Student: The target is a bacterial DNA alkylation repair protein: MNAQYELTKRFSSEFSIRQFLIQEQERTLAQLLKWVSDPNPHVRRLCSEGSRPRLPWAKRIPSFMVNPNPVLPILEILKDDQSLYVRRSVANHLGDIAKDHPDLVFEICERWLAGSSNEIRWLIRHALRHPAKKGDRVALKIRAVAKAKK

The starting minibinder is: QSAREQGRRDIRLLRRMVRSLEAELAAVERSGDKSASAKARIRWLKRIIDELKADIRLLKELVELFEDDD

Every structure and shift in binding here is computed, not measured.

What happens with histidine in place of the binder's Gln6 and aspartate in place of its Leu65?

Tutor: Predicted affinity is lower, so the start remains the parent sequence. Gln6 grazes target Ser16 and Gln19, while Leu65's backbone hydrogen-bonds to target Arg27. The candidate cannot be placed reliably, leaving the cause open.

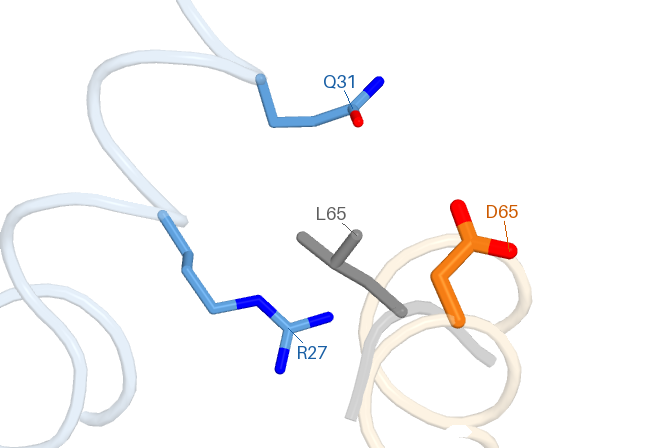
Aspartate (orange) in place of Leu65 (gray), with target Arg27 and Gln31 (blue). The close-ups each come from a single predicted structure, whose polar contacts are dashed; the description keeps to bonds found in a majority of the models.

Student: What about methionine in place of Leu13, valine in place of Ala54, tyrosine in place of Phe66 and asparagine in place of Asp69?

Tutor: Computed binding goes down. Phe66 rests against target Phe20, Glu24 and Arg27, and Asp69 forms a salt bridge with that arginine. The new arrangement is uncertain, and no single change can be blamed.

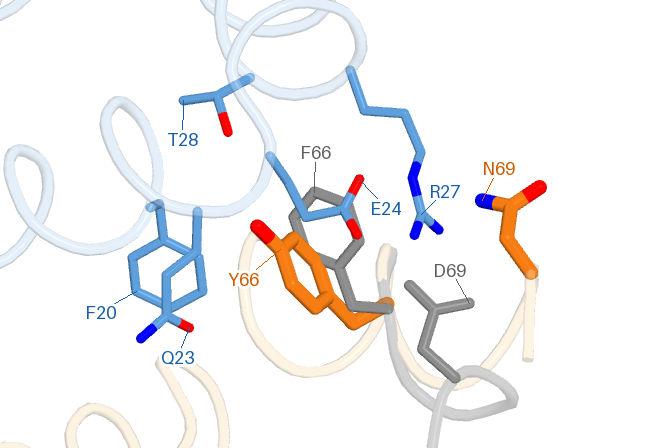
Tyrosine in place of Phe66 and asparagine in place of Asp69, with target Phe20, Glu24 and Arg27.

Student: And valine in place of Leu58, in the second helix?

Tutor: This candidate is predicted to bind more tightly and becomes the parent sequence. Valine keeps leucine's contacts with target Trp35 and Val43 and adds Ile17. The shorter side chain probably seats better in this hydrophobic patch, although binder Trp44 and Leu52 lose touch with target Tyr5.

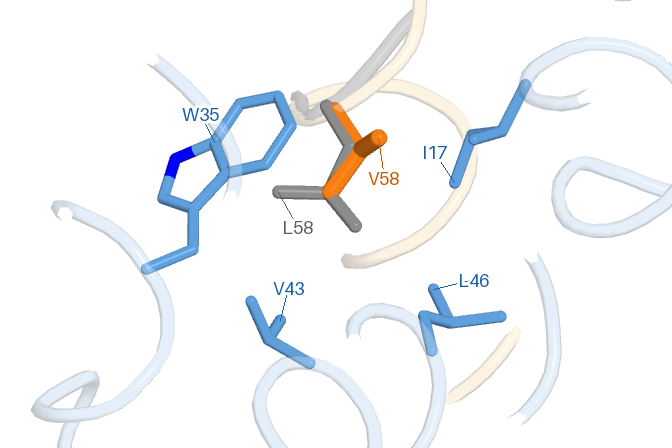
Valine in place of Leu58, with target Ile17, Trp35 and Val43.

Student: Tyrosine in place of both Val58 and Phe66?

Tutor: Predicted affinity is far lower. Both original residues meet nonpolar target side chains. Tyrosine may crowd valine's snug site, but there is no dependable structure to confirm it.

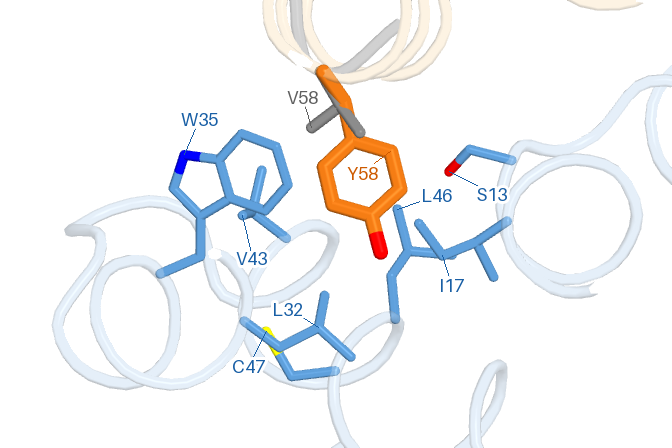
Tyrosine in place of Val58, with target Ile17, Trp35 and Val43.

Student: Proline in place of Asp10, with histidine in place of Leu62?

Tutor: Computed binding drops sharply. Asp10 hydrogen-bonds to target Ser16, and Leu62 lies against target Ile17, Phe20 and Trp35. The new contacts are uncertain; proline could disrupt the first helix, and histidine may be too polar for leucine's site.

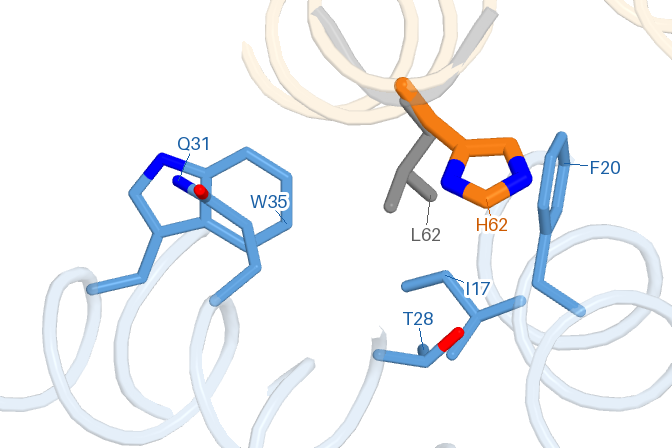
Histidine in place of Leu62, overlaid on the parent's pose, with target Ile17, Phe20 and Trp35.

Student: What does tyrosine in place of Phe66 do alone?

Tutor: The candidate is predicted to bind more weakly. The ring keeps its neighbors and adds hydrogen bonds to target Thr28 and the backbone of target Glu24. Perhaps these fail to repay the cost of stripping water from the hydroxyl.

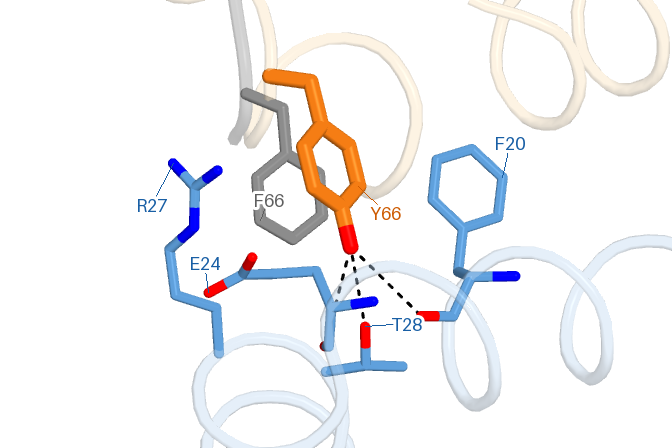
Tyrosine in place of Phe66, with target Phe20, Glu24 and Thr28.

Student: Aspartate in place of Glu51?

Tutor: Predicted affinity is higher, and the change is kept. Glutamate hydrogen-bonds to target Tyr5 and touches His42. Aspartate stays against that histidine and forms a salt bridge with target Lys9, suggesting that the shorter side chain positions its charge better.

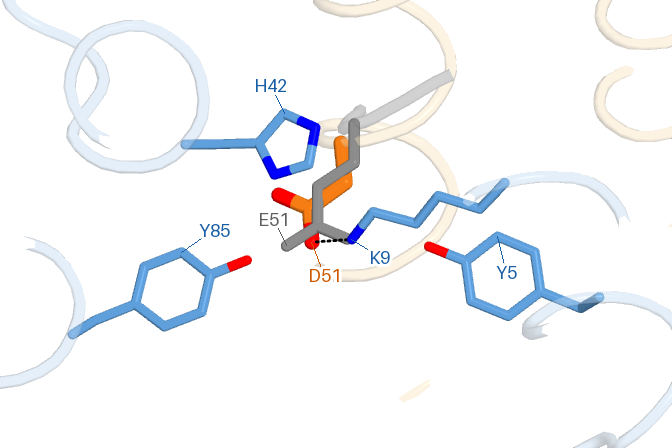
Aspartate in place of Glu51, with target Tyr5, Lys9 and His42.

Student: How about lysine in place of Ala54, alanine in place of Val58, and glutamate in place of both Leu62 and Asp69?

Tutor: Computed binding falls steeply. Val58 and Leu62 cover the hydrophobic surface around target Ile17 and Trp35. Shrinking one and charging the other plausibly spoils that fit, though the candidate's placement is unresolved.

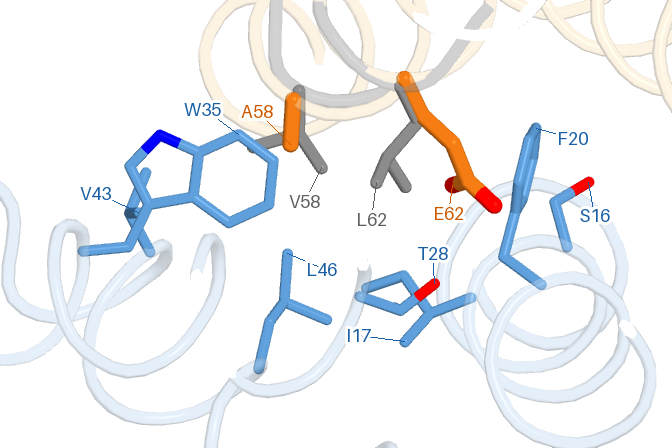
Glutamate in place of Leu62 and alanine in place of Val58, overlaid on the parent's pose, with target Ile17, Phe20 and Trp35.

Student: Methionine in place of Leu65 and glutamine in place of Asp69?

Tutor: Predicted affinity is essentially unchanged, so the parent sequence stays. Methionine adds contact with target Arg27 and Gln31. Glutamine gives up the salt bridge to that arginine but removes a like charge near target Glu24. Binder Arg4 and Leu14 also lose contacts, so gains and losses may cancel.

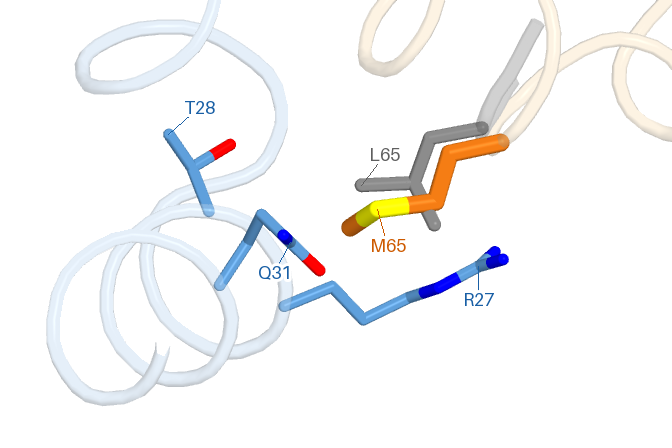
Methionine in place of Leu65, with target Arg27 and Gln31.

Student: Arginine in place of Ala3 and threonine in place of Ala54?

Tutor: This candidate is predicted to bind much more weakly. Binder Ala3 nestles against target Gln19 and Phe20, while Ala54 skims target Asn40, His42 and Val43. Larger residues may not fit, though no trustworthy structure emerges.

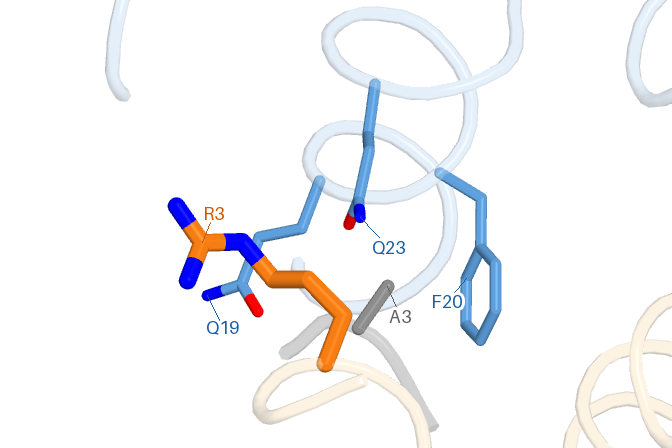
Arginine in place of binder Ala3, with target Gln19, Phe20 and Gln23.

Student: What about serine in place of both Asp10 and Asp55, isoleucine in place of Leu13, and methionine in place of Ile48?

Tutor: Computed binding goes up, and all four enter the parent sequence. Position 10 trades a hydrogen bond with target Ser16 for one with the backbone of target Ser12. Position 55 switches its hydrogen bonding from target His42 to Lys9 and Ser13. Ile13 remains peripheral, and Met48 keeps isoleucine's contact with target Tyr5. Neutral serines may be easier to bury than aspartates, but no change is isolated.

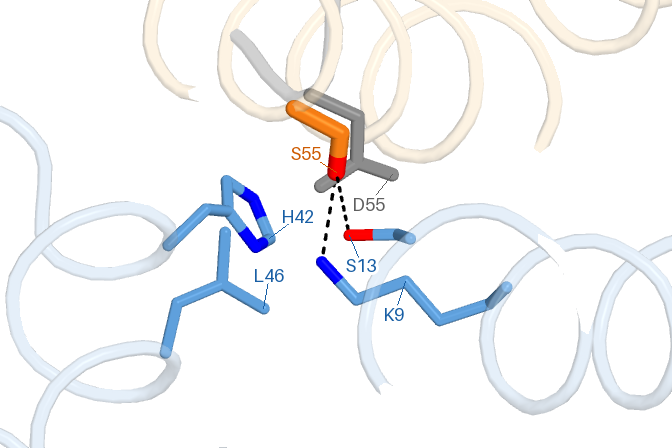
Serine in place of Asp55, with target Lys9, Ser13 and His42.

Student: Glutamate in place of Leu65?

Tutor: Predicted affinity is lower. The backbone hydrogen bond to target Arg27 survives, while distant contacts shift, with binder Asp51 losing a hydrogen bond to target Tyr5. Nothing local explains the decline.

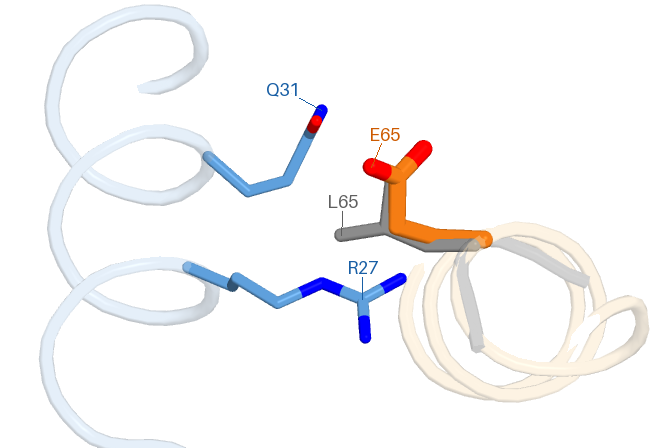
Glutamate in place of Leu65, with target Arg27 and Gln31.

Student: Aspartate in place of Ser55, isoleucine in place of Leu65, glutamate in place of Phe66 and glutamine in place of Asp69?

Tutor: The candidate is predicted to bind more weakly. It sits differently: Asp55 hydrogen-bonds to target Ser16, Ile65 meets target Ala3, Glu66 meets target Gln4, and Gln69 has no lasting partner. Losing the aromatic contact with target Phe20 may contribute.

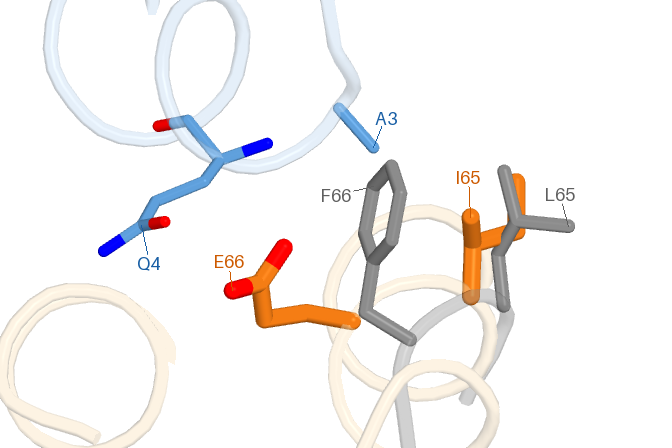
Glutamate in place of Phe66 and isoleucine in place of Leu65, with the parent overlaid on the new pose beside target Ala3 and Gln4.

Student: Isoleucine in place of Val58?

Tutor: Computed binding goes down. Both residues touch target Ile17, Trp35, Val43 and Leu46, so the contacts offer no explanation. Even an extra carbon may be too much here.

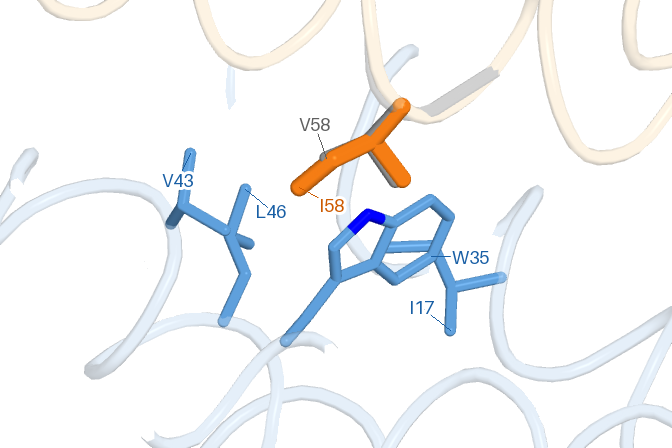
Isoleucine in place of Val58, with target Ile17, Trp35, Val43 and Leu46.

Student: Methionine in place of Leu62?

Tutor: That lowers predicted affinity. Methionine retains target Phe20, Gln31 and Trp35 as neighbors and reaches Thr28 too, but its flexible chain may cost more to immobilize.

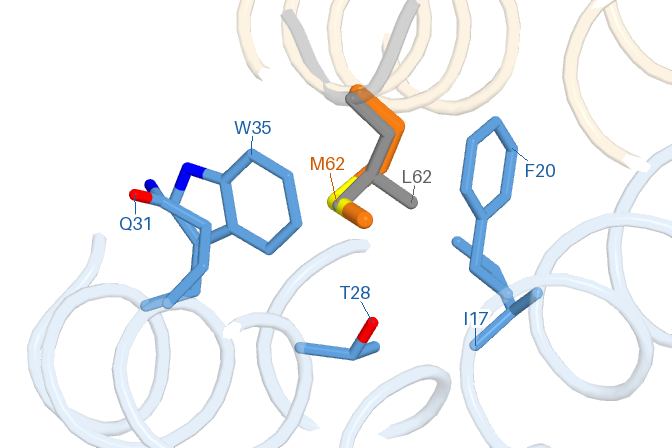
Methionine in place of Leu62, with target Phe20, Thr28 and Trp35.

Student: Aspartate in place of Ser55, with tyrosine in place of Val58?

Tutor: Computed binding goes down a long way. Aspartate exchanges a hydrogen bond with target Lys9 for one with His42. Tyrosine loses target Val43 and Leu46 and reaches Leu32, again suggesting a poor fit for the ring, though either change could contribute.

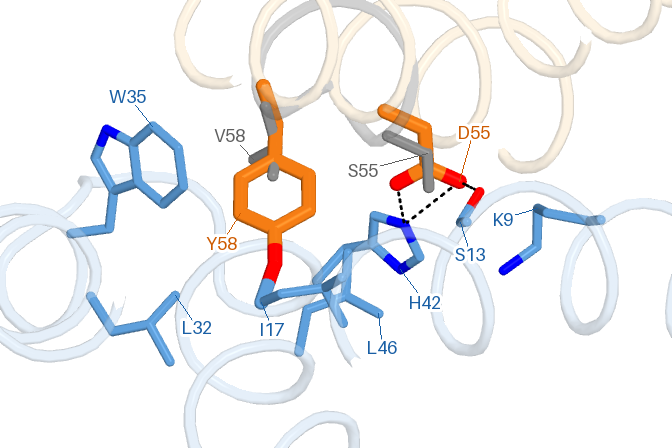
Tyrosine in place of Val58 and aspartate in place of Ser55, with target Ser13, Leu32, Trp35 and His42.

Student: Valine in place of Arg57?

Tutor: The candidate is predicted to bind more weakly. The likely cause is losing the salt bridge to target Asp38, for which valine offers no substitute. Hydrogen bonds from binder Asp50 and Glu61 to target Asn40 and Trp35 also vanish.

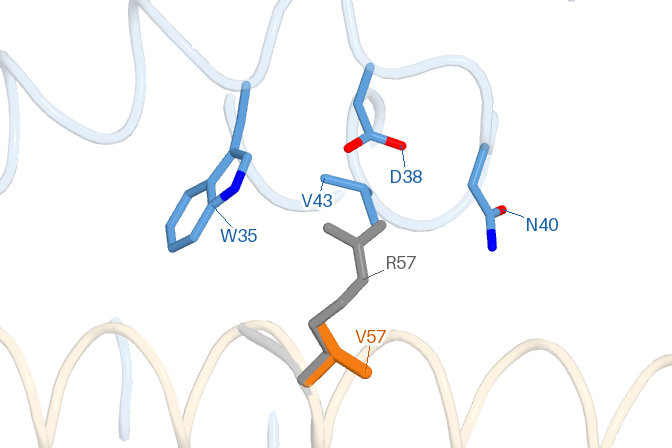
Valine in place of Arg57, with target Trp35, Asp38 and Asn40.

Student: Threonine in place of Gln1 and glutamate in place of Leu65?

Tutor: Predicted affinity is lower. Position 1 still brushes target Gln23, and position 65 keeps its backbone bond to target Arg27, so the contacts leave this unexplained.

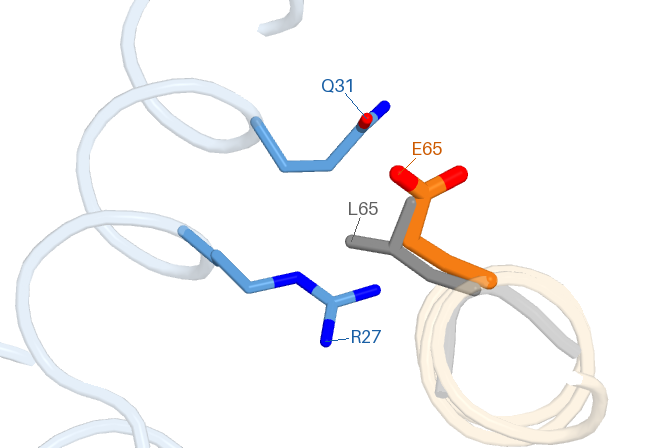
Glutamate in place of Leu65, with target Arg27 and Gln31.

Student: Valine in place of Gln6 and glutamine in place of Asp69?

Tutor: Computed binding goes up, and both are kept. Valine settles against target Ser16 and Gln19, which Gln6 only grazes. In the binder's tail, Gln69 sheds both the salt bridge to target Arg27 and the likely repulsion from Glu24. Closer packing may explain the gain, but neither change appears alone.

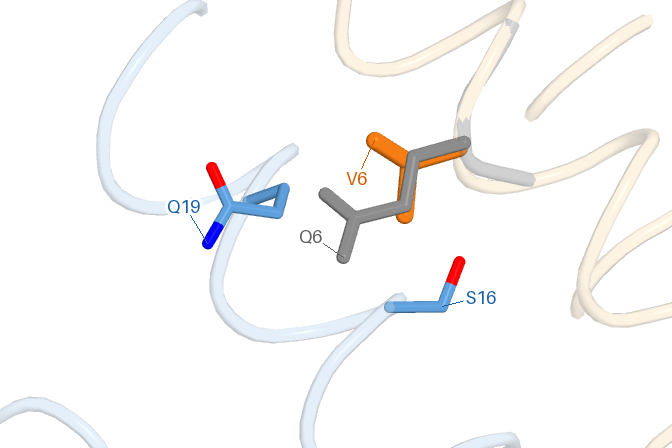
Valine in place of Gln6, with target Ser16 and Gln19.

Student: Which design is best overall?

Tutor: That candidate, predicted to bind far more tightly than the start. It carries Val6, Ser10, Ile13, Met48, Asp51, Ser55, Val58 and Gln69: QSAREVGRRSIRILRRMVRSLEAELAAVERSGDKSASAKARIRWLKRMIDDLKASIRVLKELVELFEDQD

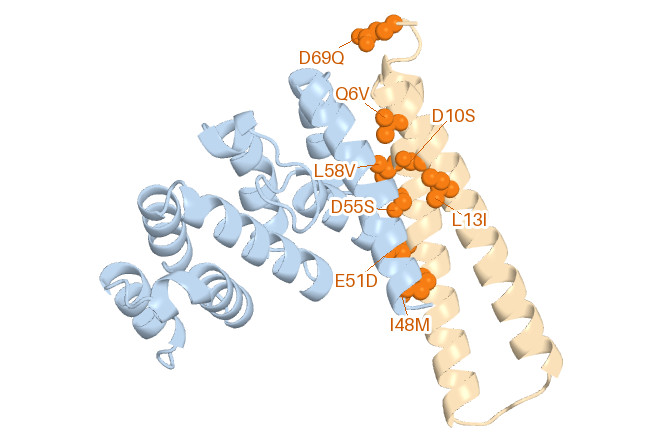
The final complex, with the target pale blue, the binder pale orange and side chains that differ from the start as orange spheres.

Student: What does this target want from a binder?

Tutor: The predictions favor a closely fitted hydrophobic face on the second helix: Val58 against target Ile17, Trp35 and Val43, then Leu62 and Phe66 around target Phe20. Alongside it, they favor complementary charges, with Asp51 facing target Lys9 and Arg57 facing target Asp38. With evidence only from combined changes, they also favor compact nonpolar residues at binder positions 3 and 6 and small hydrogen-bonding ones at 10 and 55.

They argue against residues larger than valine at 58, flexible or polar replacements at 62, acids at 65 and tyrosine at 66, even when a replacement adds contacts.